# Nanobody variants against ribosomal protein uS15

The target was small ribosomal subunit protein uS15 from Synechococcus elongatus: MSLTQARKQEIFEAYQIHPTDTGSADVQVAVLSERISRLSQHLQQNKKDFASRTGLLRLIGQRKRLLAYILKQDRDRYKALIERLGIRG

The starting binder was a 118-residue nanobody (VHH): QWQLVESGGGLVQAGGSLRLSCTASGFTFSNLAMGWYRQTAGNEREWVAFILRSGDILYADSVKGRFTISRDNAKNTVYLQMNSLKPEDTAVYYCAAVYVSGLGGWHWGQGTPVTVSS

This is the structural model for those sequences.
């Protein structure tokens, strides 16, 4: 059973927080980084879980967009965040 | 069914302190990142402090040095110690929780009002 495009959009919108607050974007990157780490570890042990692999790629893309937003607003804040979280930039 | 219950809000004079608590129940065991947001009338919710499952802590610039977040995993509770309160800290404070596994969304409490008088 697969989710419809409309249902996927609804779920995505219901769970996002506005990224216009710089601090809120930092929190979202931190949470995404923990999700990415856990999902990556899962996939190392479950290489054929294609649904989770698709989810991982989506999370990486989301984090990349938020990091780009933070970098545009404040380069020093971006550098501090990626160093704190261990993100290879 | 999950539940987030905030407590500890109230009226306090500027310069004073309050301690907020948020207890999470009905969630899967300690897979939560948790924190606090606040909201004044007519504005979007503003991030205040957040603590990850790893123990990493983030603070909004406006509260750094005055607020301290902590968590007690045995009690499924997150605390916000608010010191040196200012009238600008007046808001409804919402507990927020999000799973760090899967694609789950953010969960919110009903809020606890904090009023800081001058």
């Amino acid at each position: 059973m697969s989710l419809t495009q409309a249902r996927k959009q609804e779920i995505f919108e219901a769970y996002q927080i506005h990224p216009t607050d710089t601090g809120s974007a930092d929190v979202q990157v931190a949470v995404l980084s923990e999700r990415i780490s856990r999902l990556s570890q899962h996939l190392q042990q479950n290489k054929k879980d294609f649904a989770s692999r698709t989810g991982l790629l989506r999370l990486i893309g989301q984090r990349k967009r938020l990091l780009a937003y933070i970098l545009k607003q404040d380069r020093d804040r971006y550098k501090a965040l990626i160093e704190r979280l261990g993100i290879r930039g | 069914q999950w539940q987030l219950v905030e407590s500890g809000g109230g009226l306090v004079q500027a310069g004073g302190s309050l301690r907020l608590s948020c207890t999470a129940s009905g969630f899967t065991f300690s897979n939560l990142a948790m924190g606090w947001y606040r909201q004044t009338a007519g504005n979007e919710r503003e991030w205040v402090a957040f603590i990850l499952r790893s123990g990493d802590i983030l603070y909004a610039d406006s509260v750094k040095g005055r607020f301290t977040i902590s968590r007690d995993n045995a009690k499924n509770t997150v605390y916000l110690q608010m010191n040196s309160l200012k009238p600008e800290d007046t808001a409804v404070y919402y507990c927020a929780a999000v799973y760090v596994s899967g694609l789950g969304g953010w969960h919110w409490g009903q809020g606890t009002p904090v009023t800081v008088s001058s």

Residues are numbered sequentially along each chain, without an antibody numbering scheme. All structures and binding effects were computed, and none was measured.

The site was mostly helical. Target Val27, Ala30 and Val31 formed a hydrophobic patch, covered by binder Trp47, Phe50, Leu52, Val98 and Trp106. Beside it, target Glu34, Arg35 and Arg38 made hydrogen bonds with the binder's CDR loops, while target Leu59 and Arg84 met CDR3 and CDR2, respectively. Each variant was compared with the parent sequence, meaning the best design at that point.

## The hydrophobic patch and its surroundings

Phe50Tyr added a hydroxyl to a CDR2 ring that rested on target Val27. With this swap, the predicted association with the target seemed to deteriorate, and Phe50 was kept. No reliable pose emerged, although a polar group may be costly to bury against valine.

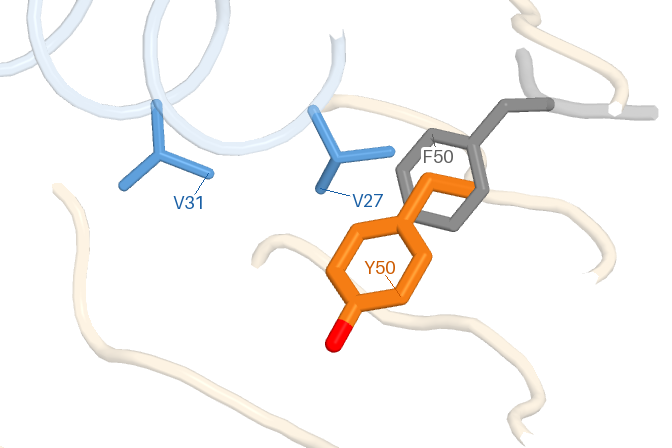
Phe50Tyr is shown with the old side chain in gray, the new one in orange, and target Val27 and Val31 in blue. Each close-up shows one of several predicted models, with close polar atoms joined by dashes; the text goes by what most predictions agree on, which may be fewer bonds.

Gly105Trp placed a large ring at a CDR3 position that only grazed target Tyr15. The predicted effect was weaker binding, so glycine stayed. The complex could not be modelled with confidence; the loop may need glycine's small size or flexibility.

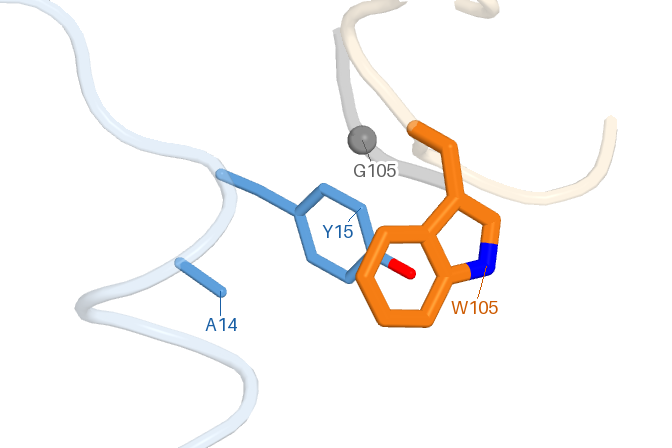
Gly105Trp is laid onto the parent pose beside target Ala14 and Tyr15.

## CDR2 around target Glu34 and Arg38

Arg53Thr replaced a binder arginine that lay close to the likewise positive target Arg38. When the swap was applied, binding was predicted to go up, and the variant became the parent sequence. Thr53 formed hydrogen bonds with target Glu34 and Arg38, plus a backbone hydrogen bond to Glu34, and binder Val100 gained contact with Arg38. The benefit probably came from exchanging charge repulsion for a small hydroxyl side chain able to partner both residues.

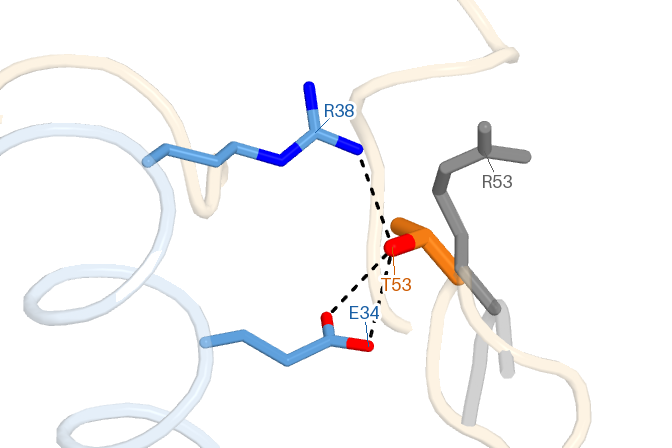
Arg53Thr is shown with target Glu34 and Arg38.

Leu52Asp introduced a carboxylate where the binder's leucine lay against target Ala30 and Glu34. With Leu52Asp, the modelled association seemed to deteriorate sharply, and the swap was dropped. There was no dependable pose, but losing hydrophobic cover and placing a negative charge beside Glu34 were both plausible costs.

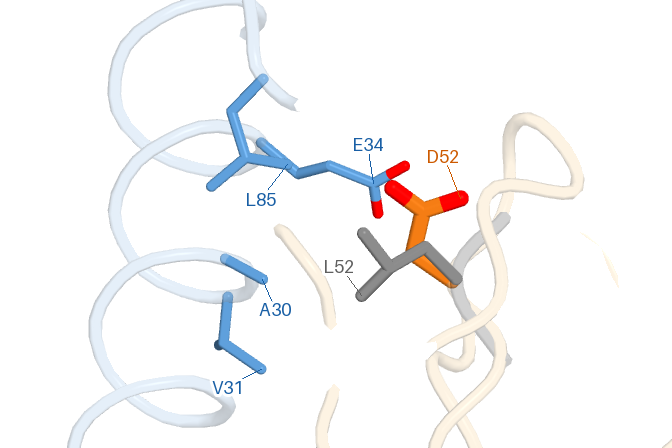
Leu52Asp is laid onto the parent pose with target Ala30, Val31, Glu34 and Leu85.

Leu52Ile kept a hydrophobic residue of equal size at the same Ala30 and Glu34 contact. The expected effect was that binding became weaker, and leucine remained. This variant also lacked a trustworthy pose. Isoleucine branches closer to the backbone, so shape may have mattered as well as hydrophobicity.

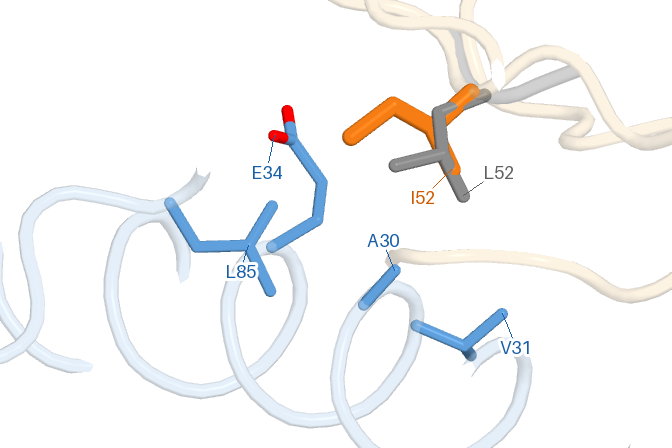
Leu52Ile is shown with target Ala30, Val31, Glu34 and Leu85.

## CDR3 and the edge at target Arg84

Tyr99Asp changed a CDR3 residue that made a backbone hydrogen bond to target Arg35. Once it was applied, predicted binding went up substantially, and the swap joined Arg53Thr in the parent sequence. The backbone bond persisted and binder Thr53 gained packing against target Glu34, but Asp99 itself made no new contact. The contacts did not explain so large a gain; longer-range attraction to this arginine-rich surface was one possibility.

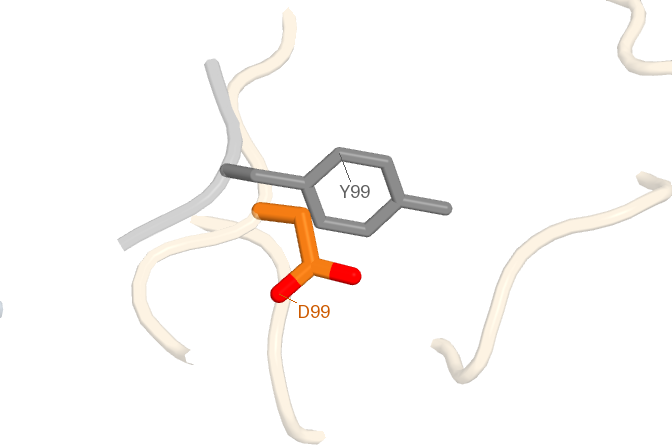
Tyr99Asp is shown with no target residue close enough to be drawn.

Asp56Glu lengthened an acidic CDR2 side chain that scarcely reached target Arg84. With this swap, the computed association seemed to hold, and the parent sequence was unchanged. Glu56 lay against Arg84 and formed a salt bridge with it. The costs of shedding water and ordering a flexible side chain may have cancelled that attraction.

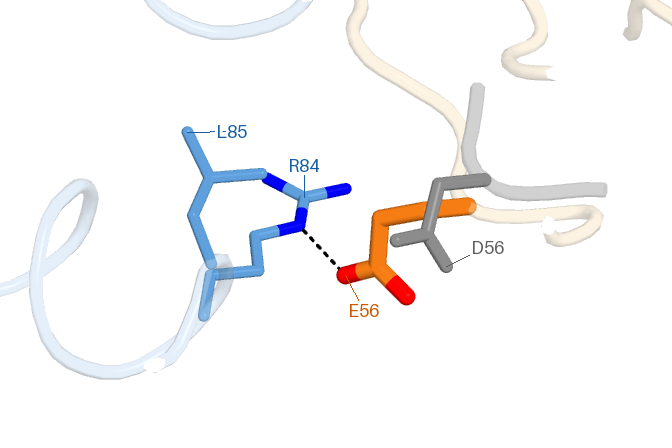
Asp56Glu is shown with target Arg84 and Leu85.

Leu103Trp enlarged the CDR3 residue that contacted target Leu59. The predicted effect was neither stronger nor weaker binding, so leucine was retained. Trp103 reached target Met1, Leu3, Leu39 and Gly55 as well as Leu59, and binder Trp106 gained contact with target Ile17. The wider footprint brought no evident advantage, for reasons the contacts did not reveal.

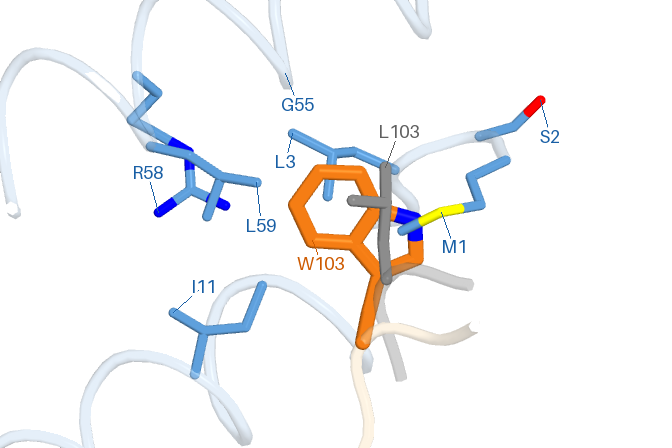
Leu103Trp is shown with target Met1, Ser2, Leu3, Ile11, Gly55, Arg58 and Leu59.

Ile57Trp added bulk to the CDR2 residue that made a backbone hydrogen bond to target Arg84. When it was applied, binding was predicted to go down steeply, and the variant was set aside. No convincing pose was obtained. The ring may have been hard to accommodate without displacing that stretch of backbone.

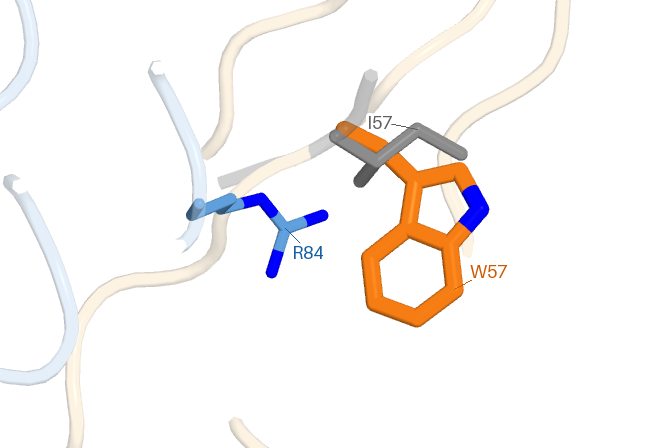
Ile57Trp is laid onto the parent pose beside target Arg84.

Asp56Ile put a hydrophobic side chain in place of the binder aspartate that brushed target Arg84. With Asp56Ile, the predicted association seemed to improve, and the swap was carried forward. Ile56 nestled against target Arg84 and Leu85. Given the neutral result with glutamate, this edge appeared to reward nonpolar contact more than charge pairing.

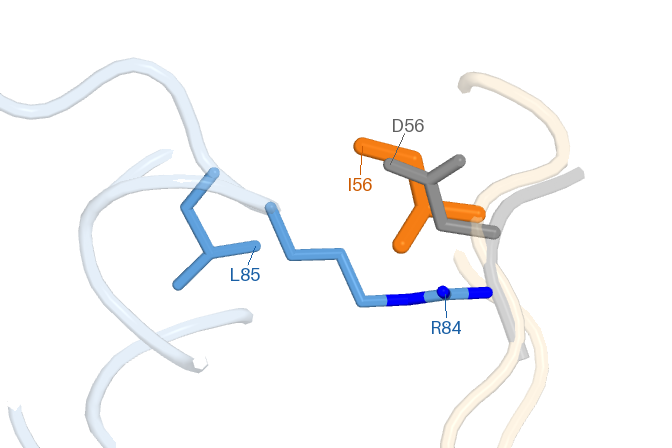
Asp56Ile is shown with target Arg84 and Leu85.

## CDR1 and CDR2 along the target helix

Thr53Ser removed a methyl group from the binder residue that hydrogen-bonded to target Glu34 and Arg38 and leaned on Glu34. The expected effect was that binding stayed about the same, and threonine was kept. Ser53 lost the packing but preserved the hydrogen bonds, suggesting that the hydroxyl mattered more than the methyl.

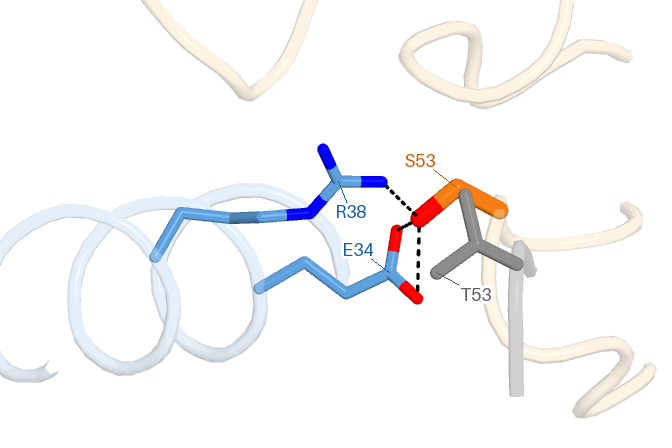
Thr53Ser is shown with target Glu34 and Arg38.

Ala33Asn introduced a larger, polar side chain at a CDR1 position in marginal contact with target Val31 and Glu34. On applying it, modelled binding went down markedly, so alanine stayed. Asn33 engaged those residues no more closely, and binder Thr53 lost its packing on Glu34. These small changes did not account for the large penalty, which might reflect an amide confined without good partners.

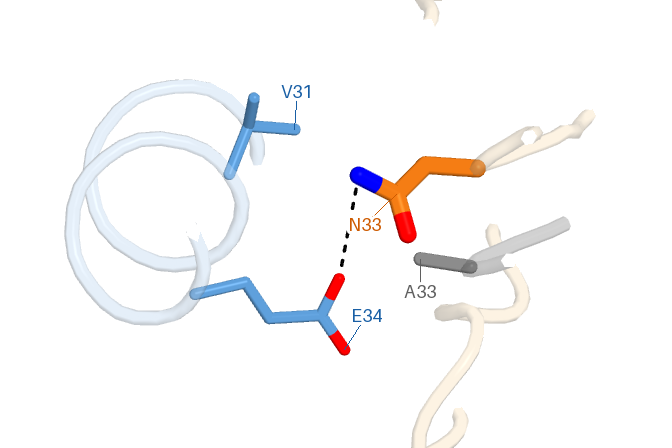
Ala33Asn is shown with target Val31 and Glu34.

Ser30Gly removed the side chain of a CDR1 residue with a backbone hydrogen bond to target Arg38. With this swap, the predicted association seemed to hold, and the parent sequence stood. Gly30 made the same bond, so the serine side chain probably contributed little.

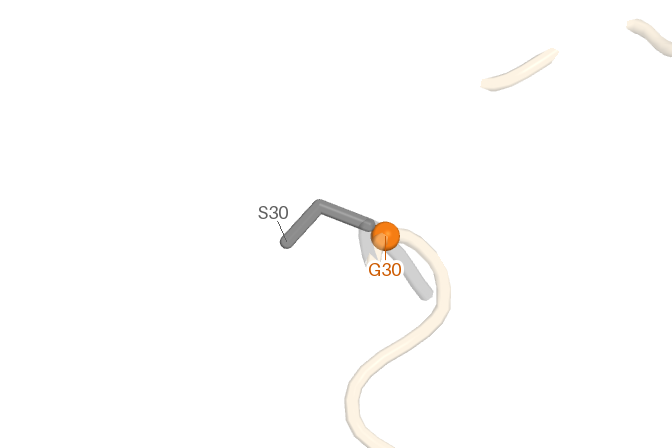
Ser30Gly is shown with no target residue near enough to appear.

## CDR3 around target Arg35

Gly104Ser added a small side chain to a binder residue that made a backbone hydrogen bond to target Arg35. The computed effect was neither stronger nor weaker binding, and glycine was retained. The bond survived, suggesting that the loop had room for serine.

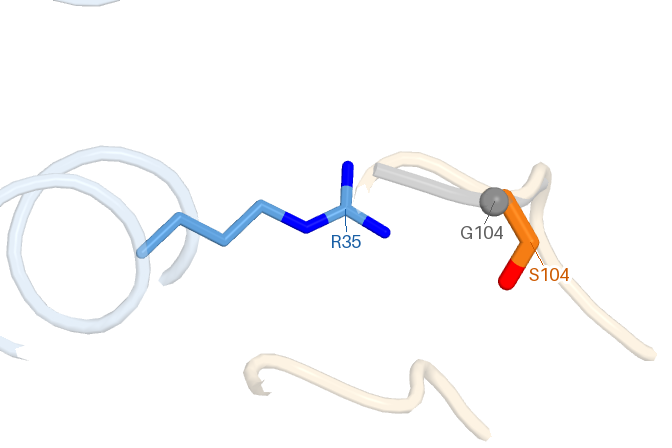
Gly104Ser is shown with target Arg35.

Asp99Tyr restored the starting residue at another backbone contact with target Arg35, now with binder Ile56 present. When it was applied, binding was predicted to go down, and Asp99 was kept. The backbone bond remained, but packing was lost between binder Thr53 and target Glu34, and between binder Val100 and target Arg35. Aspartate may therefore have helped indirectly, through charge or the seating of the loops.

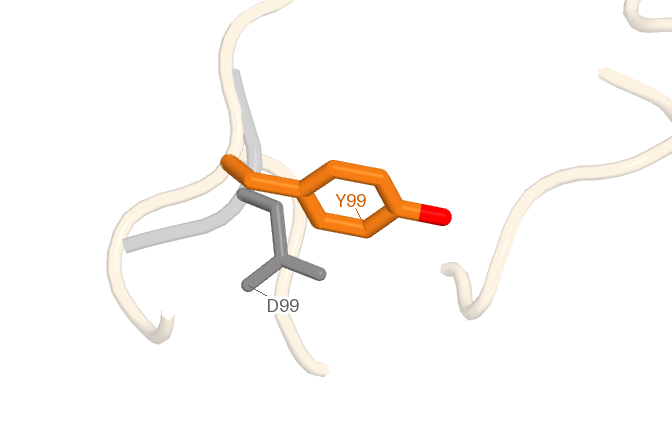
Asp99Tyr is shown with no target residue within drawing range.

Gly104Tyr put an aromatic ring on the binder glycine that hydrogen-bonded to target Arg35. With Gly104Tyr, the modelled association seemed to deteriorate, and the swap was not adopted. Tyr104 made no consistent target contact, and binder Asp99 also lost its backbone bond to Arg35. Since serine had been tolerated, bulk was the likely cause.

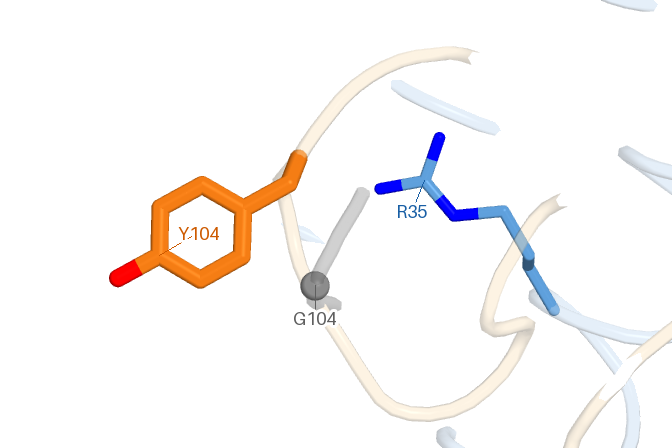
Gly104Tyr is shown with target Arg35.

Asp99Phe replaced the binder's carboxylate with a nonpolar ring at the backbone contact with target Arg35. The predicted effect was much weaker binding, and aspartate again remained. As with tyrosine, the backbone bond persisted while binder Thr53 and Val100 lost packing on target Glu34 and Arg35, respectively. Both results fitted a preference for negative charge, although the contacts did not show why phenylalanine fared worse.

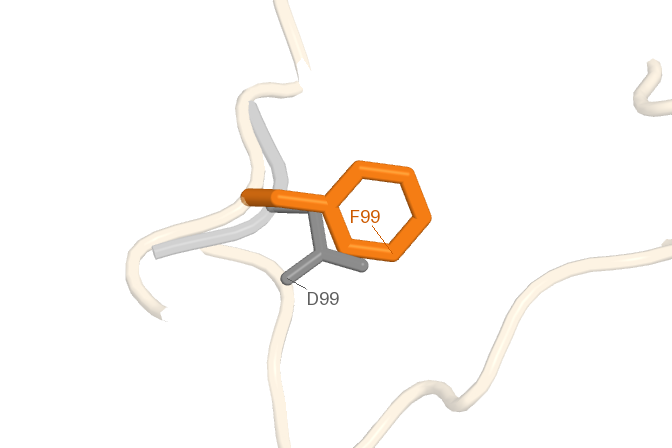
Asp99Phe is shown with the parent binder laid onto the new pose and no target residue close enough to be drawn.

## CDR2 over target Ala30

Leu52Trp enlarged the binder side chain that sat against target Ala30 and Glu34. Once it was applied, predicted binding went down sharply, and leucine was kept. The pose shifted, with Trp52 lying on target Ala30 and Val31 and binder Leu58 meeting target Arg84. Binder Thr53 lost its hydrogen bonds and packing with Glu34, probably because the ring pushed CDR2 out of place.

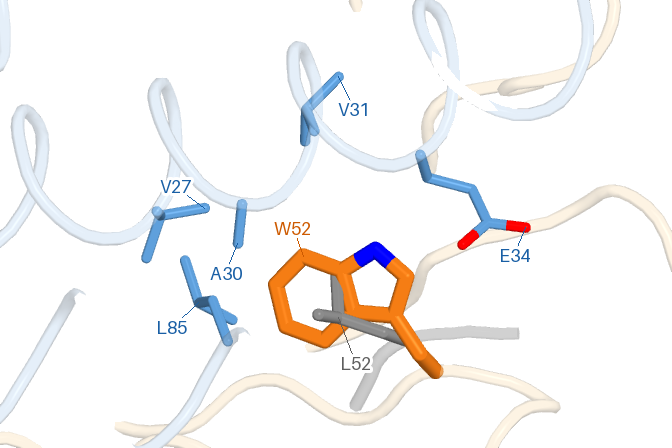
Leu52Trp is shown with target Val27, Ala30, Val31, Glu34 and Leu85.

## The whole interface

The best design carried Arg53Thr + Asp56Ile + Tyr99Asp: QWQLVESGGGLVQAGGSLRLSCTASGFTFSNLAMGWYRQTAGNEREWVAFILTSGIILYADSVKGRFTISRDNAKNTVYLQMNSLKPEDTAVYYCAAVDVSGLGGWHWGQGTPVTVSS

It was predicted to bind far better than the start, and its interface was modelled with moderate confidence.

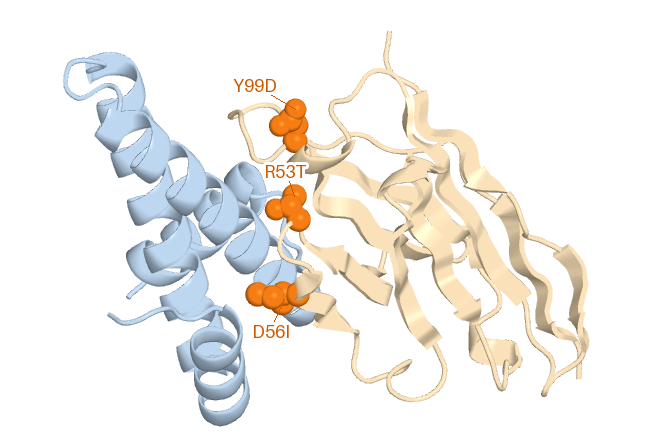
The final complex is shown with the target in pale blue, the binder in pale orange, and side chains that differ from the start as orange spheres.

The predictions favored closely fitted hydrophobic cover over target Val27, Ala30 and Val31, supplied by binder Trp47, Phe50, Leu52, Leu58, Val98 and Trp106. Phenylalanine was preferred to tyrosine at binder position 50, and leucine to every alternative tried at 52. Facing target Glu34 and Arg38, they favored threonine or serine at binder position 53, alongside hydrogen bonds from binder Asn31 and Ser54. They also favored a nonpolar residue at binder position 56, against target Arg84 and Leu85.

In the modelled complex, target Arg35 was held by backbone hydrogen bonds from binder positions 99, 102 and 104, with aspartate favored at 99 and a small residue at 104. The predictions argued against giving the binder arginine at 53, asparagine at 33, aromatic rings at 99 or 104, or tryptophan at 52, 57 or 105. Extra contacts alone, as with binder Glu56 or Trp103, did not raise predicted binding.